# Shaping a Nanobody Against a PadR Transcription Regulator

A lone aspartate stands out in a helical, alanine-rich patch of the target, a transcription regulator PadR N-terminal domain-containing protein. A nanobody directed at this patch was the starting point for a series of mutations. Every structure and binding outcome described here was computed rather than measured.

Target sequence: MDTEPHLKKFQKELAAGTVSLVLLAVLARSDEPLYGYQIAKRLEQTGDPLLGGRQSALYPVLRNLSAAGLAESHVEPSVAGPPRRYYRITALGRAVLDAWLATWNTTRDTVDSVLKGLPK

Starting nanobody: EVQLVESGGGVVQPGGSLRLSCAASGFTISNQTIHWVRQAPGKGPEWVSSISRTGGAILYADSVKGRFTISRDNSKNTLYLQMNSLRPEDTALYYCARTAGPGAGLFTLAGLFAYSSQGTLVTVSS

Structure prediction before any mutation:
Amino acid sequence: MDTEPHLKKFQKELAAGTVSLVLLAVLARSDEPLYGYQIAKRLEQTGDPLLGGRQSALYPVLRNLSAAGLAESHVEPSVAGPPRRYYRITALGRAVLDAWLATWNTTRDTVDSVLKGLPK
Amino acid sequence: EVQLVESGGGVVQPGGSLRLSCAASGFTISNQTIHWVRQAPGKGPEWVSSISRTGGAILYADSVKGRFTISRDNSKNTLYLQMNSLRPEDTALYYCARTAGPGAGLFTLAGLFAYSSQGTLVTVSS
Repeated sequence: MDTEPHLKKFQKELAAGTVSLVLLAVLARSDEPLYGYQIAKRLEQTGDPLLGGRQSALYPVLRNLSAAGLAESHVEPSVAGPPRRYYRITALGRAVLDAWLATWNTTRDTVDSVLKGLPK
Repeated sequence: EVQLVESGGGVVQPGGSLRLSCAASGFTISNQTIHWVRQAPGKGPEWVSSISRTGGAILYADSVKGRFTISRDNSKNTLYLQMNSLRPEDTALYYCARTAGPGAGLFTLAGLFAYSSQGTLVTVSS
């Protein structure tokens, strides 16, 4: 029978707690501003579709990062389509990313320690 | 109990200097990324500066770059903000804060920081 609603909820909660970290890290690793398609492509290369395979799901997260001052954006005209919004990490974003990485490492170790020993 | 306590605020003329202190207790300051954040009267909070866990990443807001210096003395478990060339727009209540986690709540600048102190007032006026 269908356990899909419980798995979807769990997956959404995991993504909500991690996608901000991952998106901010993608921006920090880039020397250039990135627009939504480029960000989505870099996430695909990780092999884990944090966005459920949908590029449109990343825009609320980017908006939240921008509202908190962790990322900034600018709009550039496009030759053949609508204008594109490019994102880059801010100085505050780099400071917060440093702290979030430490928190992530601790969380990962704690979860793995608790899960150790569970049957396969 | 985890605490950060600021001191060193006061009244100073434009062009003057102050050094703020942030004493940590209940944790080791070198193991945390710590921020200075300020709030001017009637304004929302503004990020000022951060120092990473190792001290290798030191970051400043554009508005204070070149005038303010963040530093840390691990032997005293204390963070400092040296403020030079002060301007009237630097008038604010200054806090030091740890980073709040990337929780499920609304992302706002105010929500990024875990304050555990009352702040120290800096007034720059002639």

Numbering runs sequentially along each chain, without an antibody scheme, and residues belong to the nanobody unless marked as the target's. In the starting model, Thr33 and Arg53 hydrogen-bonded to that aspartate, target Asp98. His35, Trp47 and Leu59 lay along the same helix, while the long CDR3 loop reached target Trp100, Asn64 and Leu92.

Each candidate was made from the best design so far, called the reference, and compared with it. Mutations were carried forward only when the candidate ranked higher.

## 1. Gly101→Pro and Phe107→Asp

The CDR3 pair Gly101→Pro and Phe107→Asp came out ahead in the prediction and gave a new reference. Like their predecessors, Pro101 grazed target Trp100 and Asp107 rested against target Asn64. Nearby, Leu112 moved from target Ala68 and Leu70 to target Leu92 and Val96, and Leu109 took over target Ala68. Proline may have stiffened the loop, and aspartate may have suited its polar neighbor, but neither was tested alone.

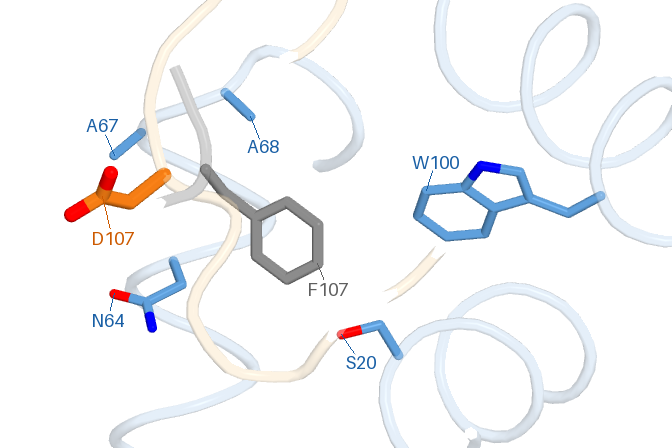
Phe107→Asp near target Asn64, Ala67 and Ala68, with the old side chain gray, the new one orange and target residues blue. Each close-up shows one of several predicted models, with close polar atoms joined by dashes; the text follows the consensus of the predictions, so the two can differ.

## 2. Thr33→Ser

With Thr33→Ser in CDR1, the candidate ranked lower. Serine kept the hydrogen bond to target Asp98 and the contact with target Ala99, but lost target Ala95, while Leu112 left target Leu92. Threonine's methyl group probably supplied useful packing.

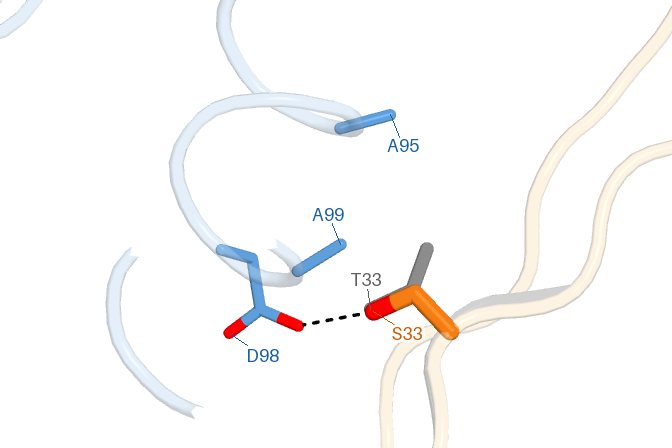
Thr33→Ser beside target Ala95, Asp98 and Ala99.

## 3. Thr108→Trp

The calculation disfavored Thr108→Trp. Threonine had only brushed target Ala67 and Ala68, whereas tryptophan settled against target Asn64. Asp107 lost that same partner and Leu106 lost target Trp100, suggesting that the large ring displaced its loop neighbors.

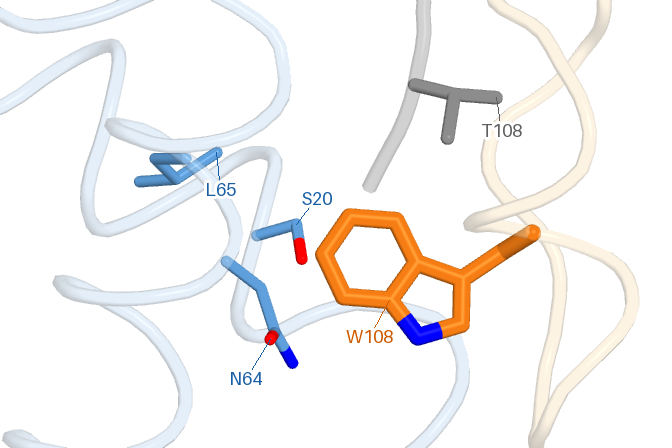
Thr108→Trp near target Ser20, Asn64 and Leu65, with the old binder laid onto the new pose.

## 4. His35→Met, Ser52→Gly and Asp107→Phe

Together, His35→Met, Ser52→Gly and the reversion Asp107→Phe were predicted to destabilize the complex severely. Methionine pressed on target Leu92, Ala95 and Val96, which histidine had only skimmed, and contacts at positions 52 and 107 were unchanged. However, Thr99 came away from target Val96 and Ala99. The added packing may have cost a more useful contact, although no single mutation could be blamed.

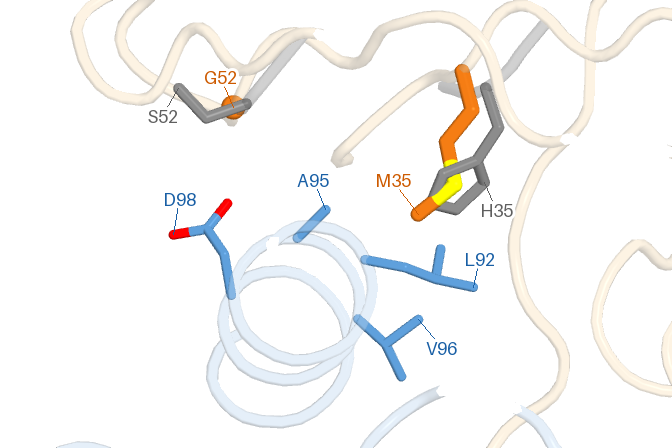
His35→Met and Ser52→Gly with target Leu92, Ala95, Val96 and Asp98.

## 5. Ser52→Asp and Leu59→Arg

Combining Ser52→Asp with Leu59→Arg left the ranking about level. Arginine preserved leucine's packing on target Arg94 and Ala95 and added a salt bridge to target Asp98. Yet it also brought like charge near target Arg94, as Asp52 did near target Asp98, and Thr33 lost its hydrogen bond. Gains and penalties plausibly cancelled.

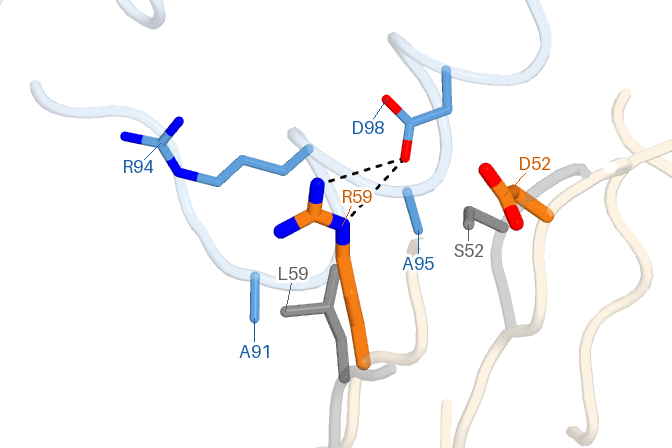
Leu59→Arg and Ser52→Asp near target Arg94, Ala95 and Asp98.

## 6. Ser52→Thr

The CDR2 mutation Ser52→Thr made little difference to the prediction. Threonine leaned on target Asp98, which serine had scarcely reached, but Phe113 lost target Leu92, perhaps offsetting the gain.

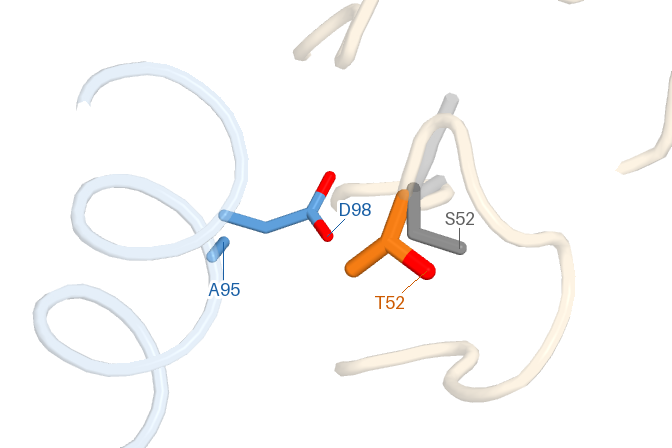
Ser52→Thr beside target Ala95 and Asp98.

## 7. Thr99→Tyr, Thr108→Tyr and Leu109→His

A candidate carrying Thr99→Tyr, Thr108→Tyr and Leu109→His came out far behind. In the reference, Thr99 had sat against target Val96 and Ala99, and Leu109 against target Ala68, with Thr108 at the margin. The candidate could not be placed reliably on the target, so its contacts were unknown. Crowding by the larger rings was only a conjecture.

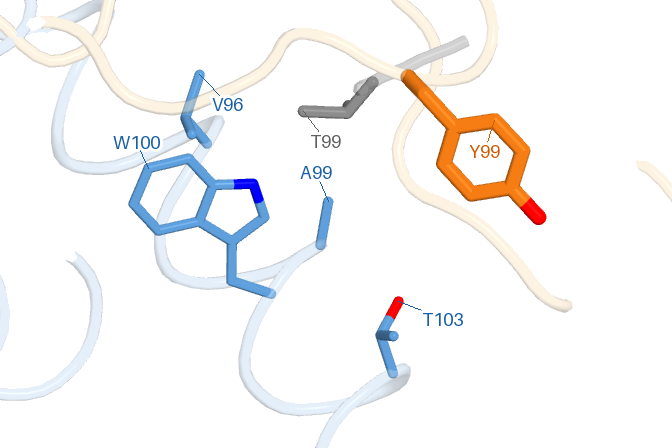
Thr99→Tyr near target Val96, Ala99 and Trp100, with the variant laid onto the earlier design's pose.

## 8. Ser50→Asn, Arg53→Ser and Gly105→Arg

Ser50→Asn, Arg53→Ser and Gly105→Arg were jointly expected to reduce affinity. Asn50 made closer contact with target Ala95, but Arg105 found no lasting partner, and Ser53 gave up arginine's backbone hydrogen bond to target Asp98 and its packing on target Ala102. CDR3 contacts also shifted, with Asp107 leaving target Asn64. These losses probably outweighed the new packing.

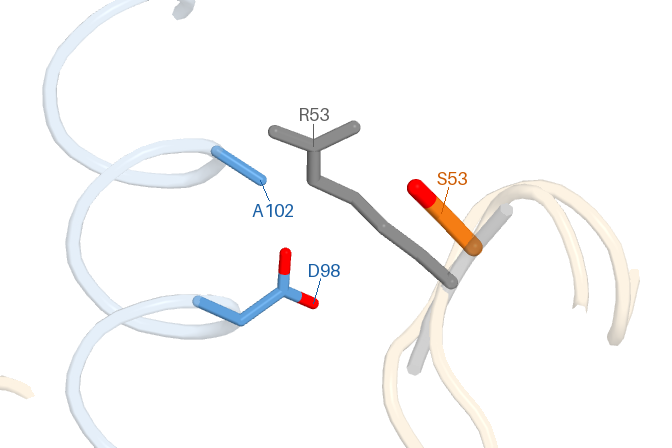
Arg53→Ser with target Asp98 and Ala102.

## 9. Pro102→Leu and Leu106→Gly

After Pro102→Leu and Leu106→Gly, the design ranked far lower. Position 102 still touched target Trp100, but position 106 no longer did, and the backbone hydrogen bond from Ala100 to that tryptophan vanished. Thr99 and Leu109 lost contacts too. Removing a proline while adding a glycine may have loosened the loop around the target's ring.

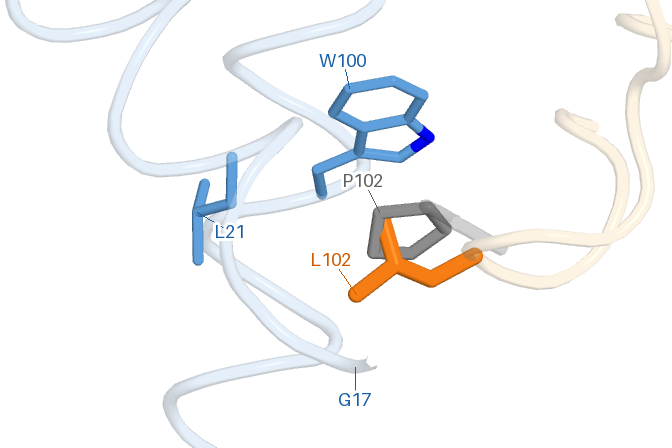
Pro102→Leu near target Gly17, Leu21 and Trp100.

## 10. Ala104→Ile and Leu112→His

The pair Ala104→Ile and Leu112→His was disfavored by the calculation. Ala104 had nestled against target Ala16, its backbone hydrogen-bonding to that residue and to target Asn64. Isoleucine kept none of this, perhaps for lack of room. The more polar His112 exchanged target Leu92 and Val96 for target Leu70 and Trp100, while Leu106 lost the tryptophan.

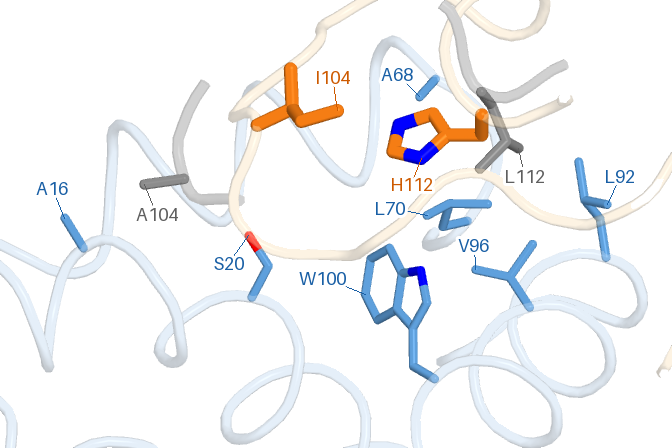
Leu112→His and Ala104→Ile with target Ala16, Leu70, Leu92, Val96 and Trp100.

## 11. Ser30→Gly, Gln32→Glu and Ser52→Leu

Ser30→Gly, Gln32→Glu and Ser52→Leu were together expected to enhance affinity, and all three entered the reference. Positions 30 and 32 had no persistent target contact before or after. Leucine reached further than serine, covering target Ala95 and Asp98, and Thr54 gained a hydrogen bond to the aspartate. A closer CDR2 fit was a plausible cause, though the CDR1 mutations could have acted indirectly.

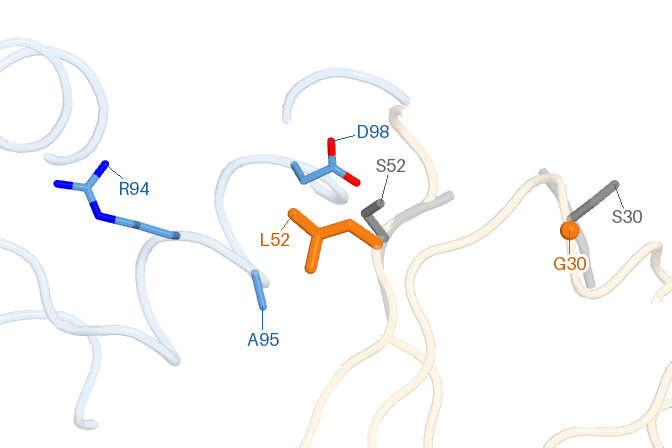
Ser52→Leu and Ser30→Gly with target Arg94, Ala95 and Asp98.

## 12. Arg53→Phe

Predicted affinity was essentially unchanged by Arg53→Phe. The salt bridge to target Asp98 disappeared, along with packing on that residue and a hydrogen bond to its backbone. Phenylalanine retained the bond from its own backbone and the contact with target Ala102, so positive charge seemed dispensable here.

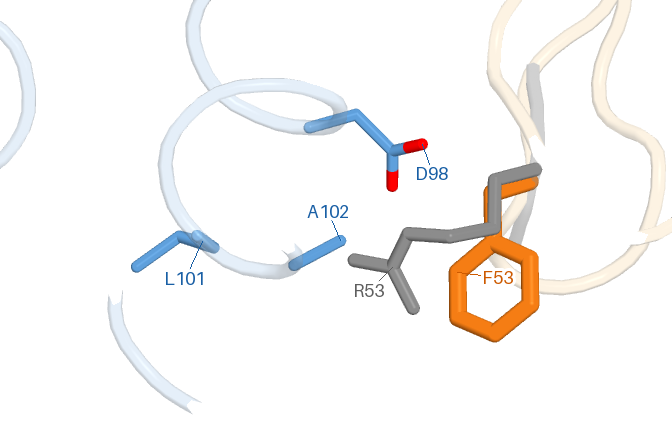
Arg53→Phe beside target Asp98, Leu101 and Ala102.

## 13. Thr33→Ile, Thr108→Asn and Phe113→Ala

The calculation strongly disfavored the combination of Thr33→Ile, Thr108→Asn and Phe113→Ala. Lacking a hydroxyl, Ile33 lost the hydrogen bond to target Asp98, and Arg53 and Thr54 also lost bonds to it. Ala113 fell short of target Leu92, where phenylalanine had rested, while position 108 stayed peripheral. Both the polar and the hydrophobic losses may have mattered.

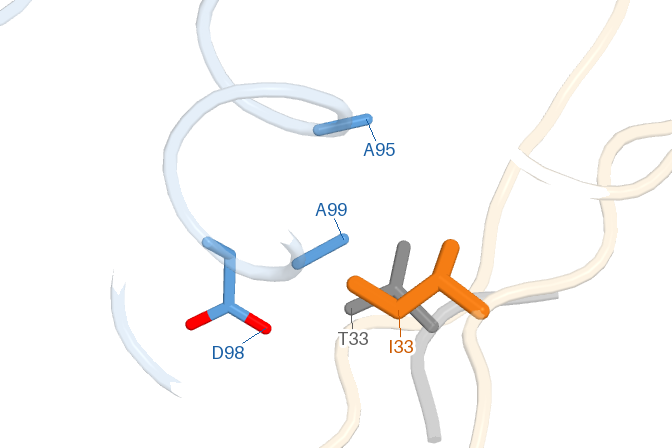
Thr33→Ile beside target Ala95, Asp98 and Ala99.

## 14. Ala114→Asn

The Ala114→Asn candidate ranked higher and became the reference. Neither residue engaged the target steadily, so direct contacts did not explain the result. The effect may have passed through CDR3: Leu109 moved from target Ala68 to target Leu92, and Leu112 traded target Val96 for target Ala68 and Leu70.

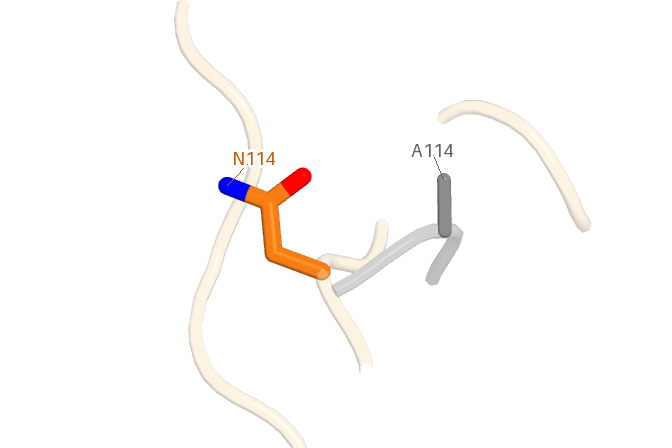
Ala114→Asn, with no target residue close enough to be drawn.

## 15. Ala104→Phe and Leu106→Glu

Introducing Ala104→Phe and Leu106→Glu was predicted to destabilize the complex. Glutamate maintained leucine's contact with target Trp100 and added a hydrogen bond to target Ser20. Phe104, like isoleucine earlier, lost target Ala16. This suggested a preference for a small residue, although placing a charge beside the tryptophan could also have been costly.

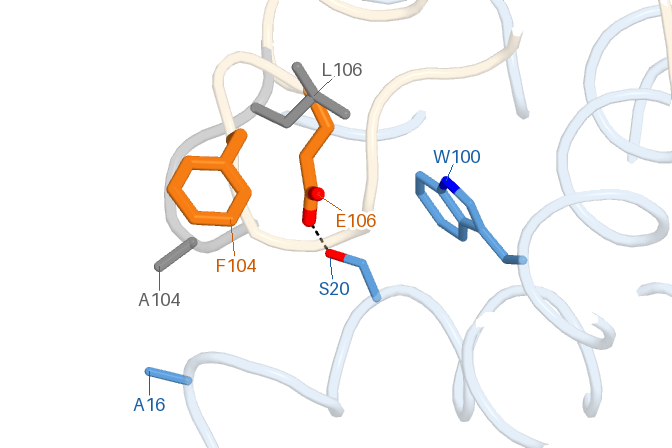
Leu106→Glu and Ala104→Phe with target Ala16, Ser20 and Trp100.

## 16. Arg53→Ile, Pro102→Ile and Leu109→Lys

With Arg53→Ile, Pro102→Ile and Leu109→Lys, the candidate came out behind in the prediction. Ile53 kept only its backbone hydrogen bond to target Asp98 and, unlike phenylalanine, missed target Ala102. Ile102 still met target Trp100, but the charged Lys109 abandoned target Leu92. Further losses at Thr99, Ala104 and Asp107 pointed to a wider disturbance of CDR3.

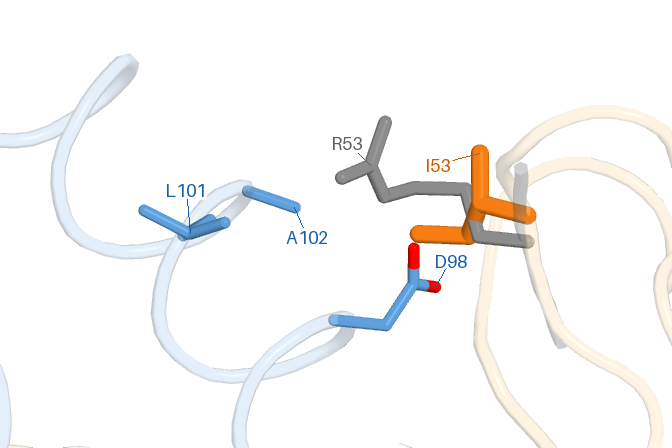
Arg53→Ile beside target Asp98, Leu101 and Ala102.

## 17. Arg53→Gly, Thr99→Pro and Leu112→Tyr

The set Arg53→Gly, Thr99→Pro and Leu112→Tyr was expected to reduce affinity sharply. Glycine surrendered nearly all of arginine's interactions, and proline lost target Val96. Tyrosine swapped target Leu92 for target Trp100, which Leu106 vacated, as it had with His112. The damage appeared to span both CDR2 and CDR3.

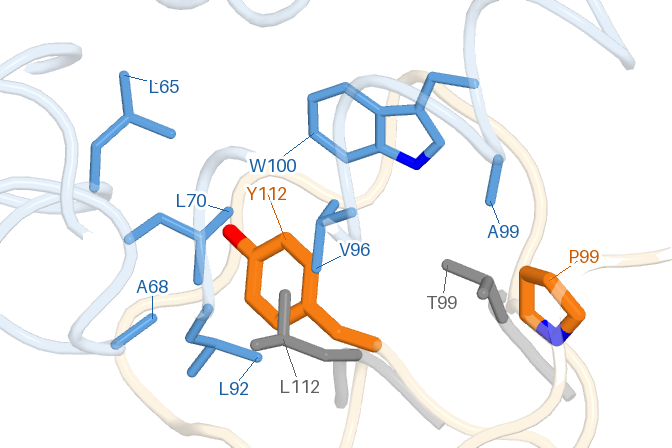
Leu112→Tyr and Thr99→Pro with target Leu70, Leu92, Val96, Ala99 and Trp100.

## The resulting design

Candidate 14 was the best overall, carrying Ser30→Gly, Gln32→Glu, Ser52→Leu, Gly101→Pro, Phe107→Asp and Ala114→Asn. It ranked far higher than the start, and its interface was predicted with confidence.

Final nanobody: EVQLVESGGGVVQPGGSLRLSCAASGFTIGNETIHWVRQAPGKGPEWVSSILRTGGAILYADSVKGRFTISRDNSKNTLYLQMNSLRPEDTALYYCARTAPPGAGLDTLAGLFNYSSQGTLVTVSS

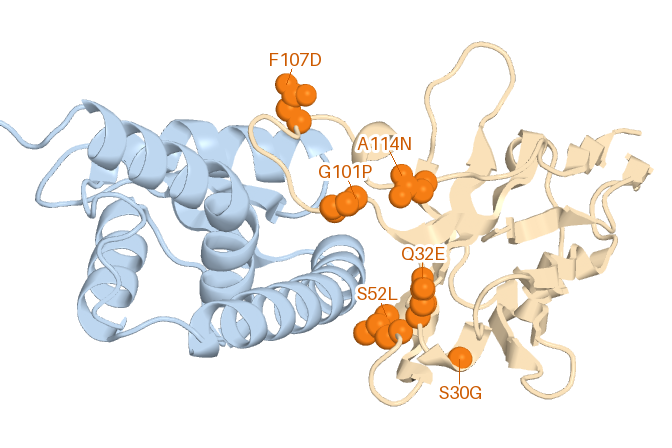
The whole final complex, with the target pale blue, the nanobody pale orange and side chains that differ from the start as orange spheres.

## What the target asked of a binder

Around target Asp98, the predictions favored hydrogen bonds supported by packing: threonines at 33 and 54, leucine at 52, and a side chain at 53 able to reach target Ala102, either arginine or phenylalanine. A salt bridge brought no clear advantage.

The apolar surface around target Leu92, Ala95 and Val96 was best matched by His35, Trp47, Leu59, a compact Thr99, and the hydrophobic Leu109, Leu112 and Phe113. Target Trp100 was held by Pro102, Leu106 and the Ala100 backbone, with a small Ala104 against target Ala16 and a polar Asp107 against target Asn64.

The predictions argued against trimming Thr33 to serine or placing tryptophan at 108. Less certainly, because the mutations came in groups, they disfavored bulk at 104, replacement of Thr99 or Pro102, polar or charged substitutes for Leu109 and Leu112, and very small residues at 53, 106 and 113. New contacts generally failed to help when they displaced those already surrounding the target's aspartate, tryptophan and apolar patch.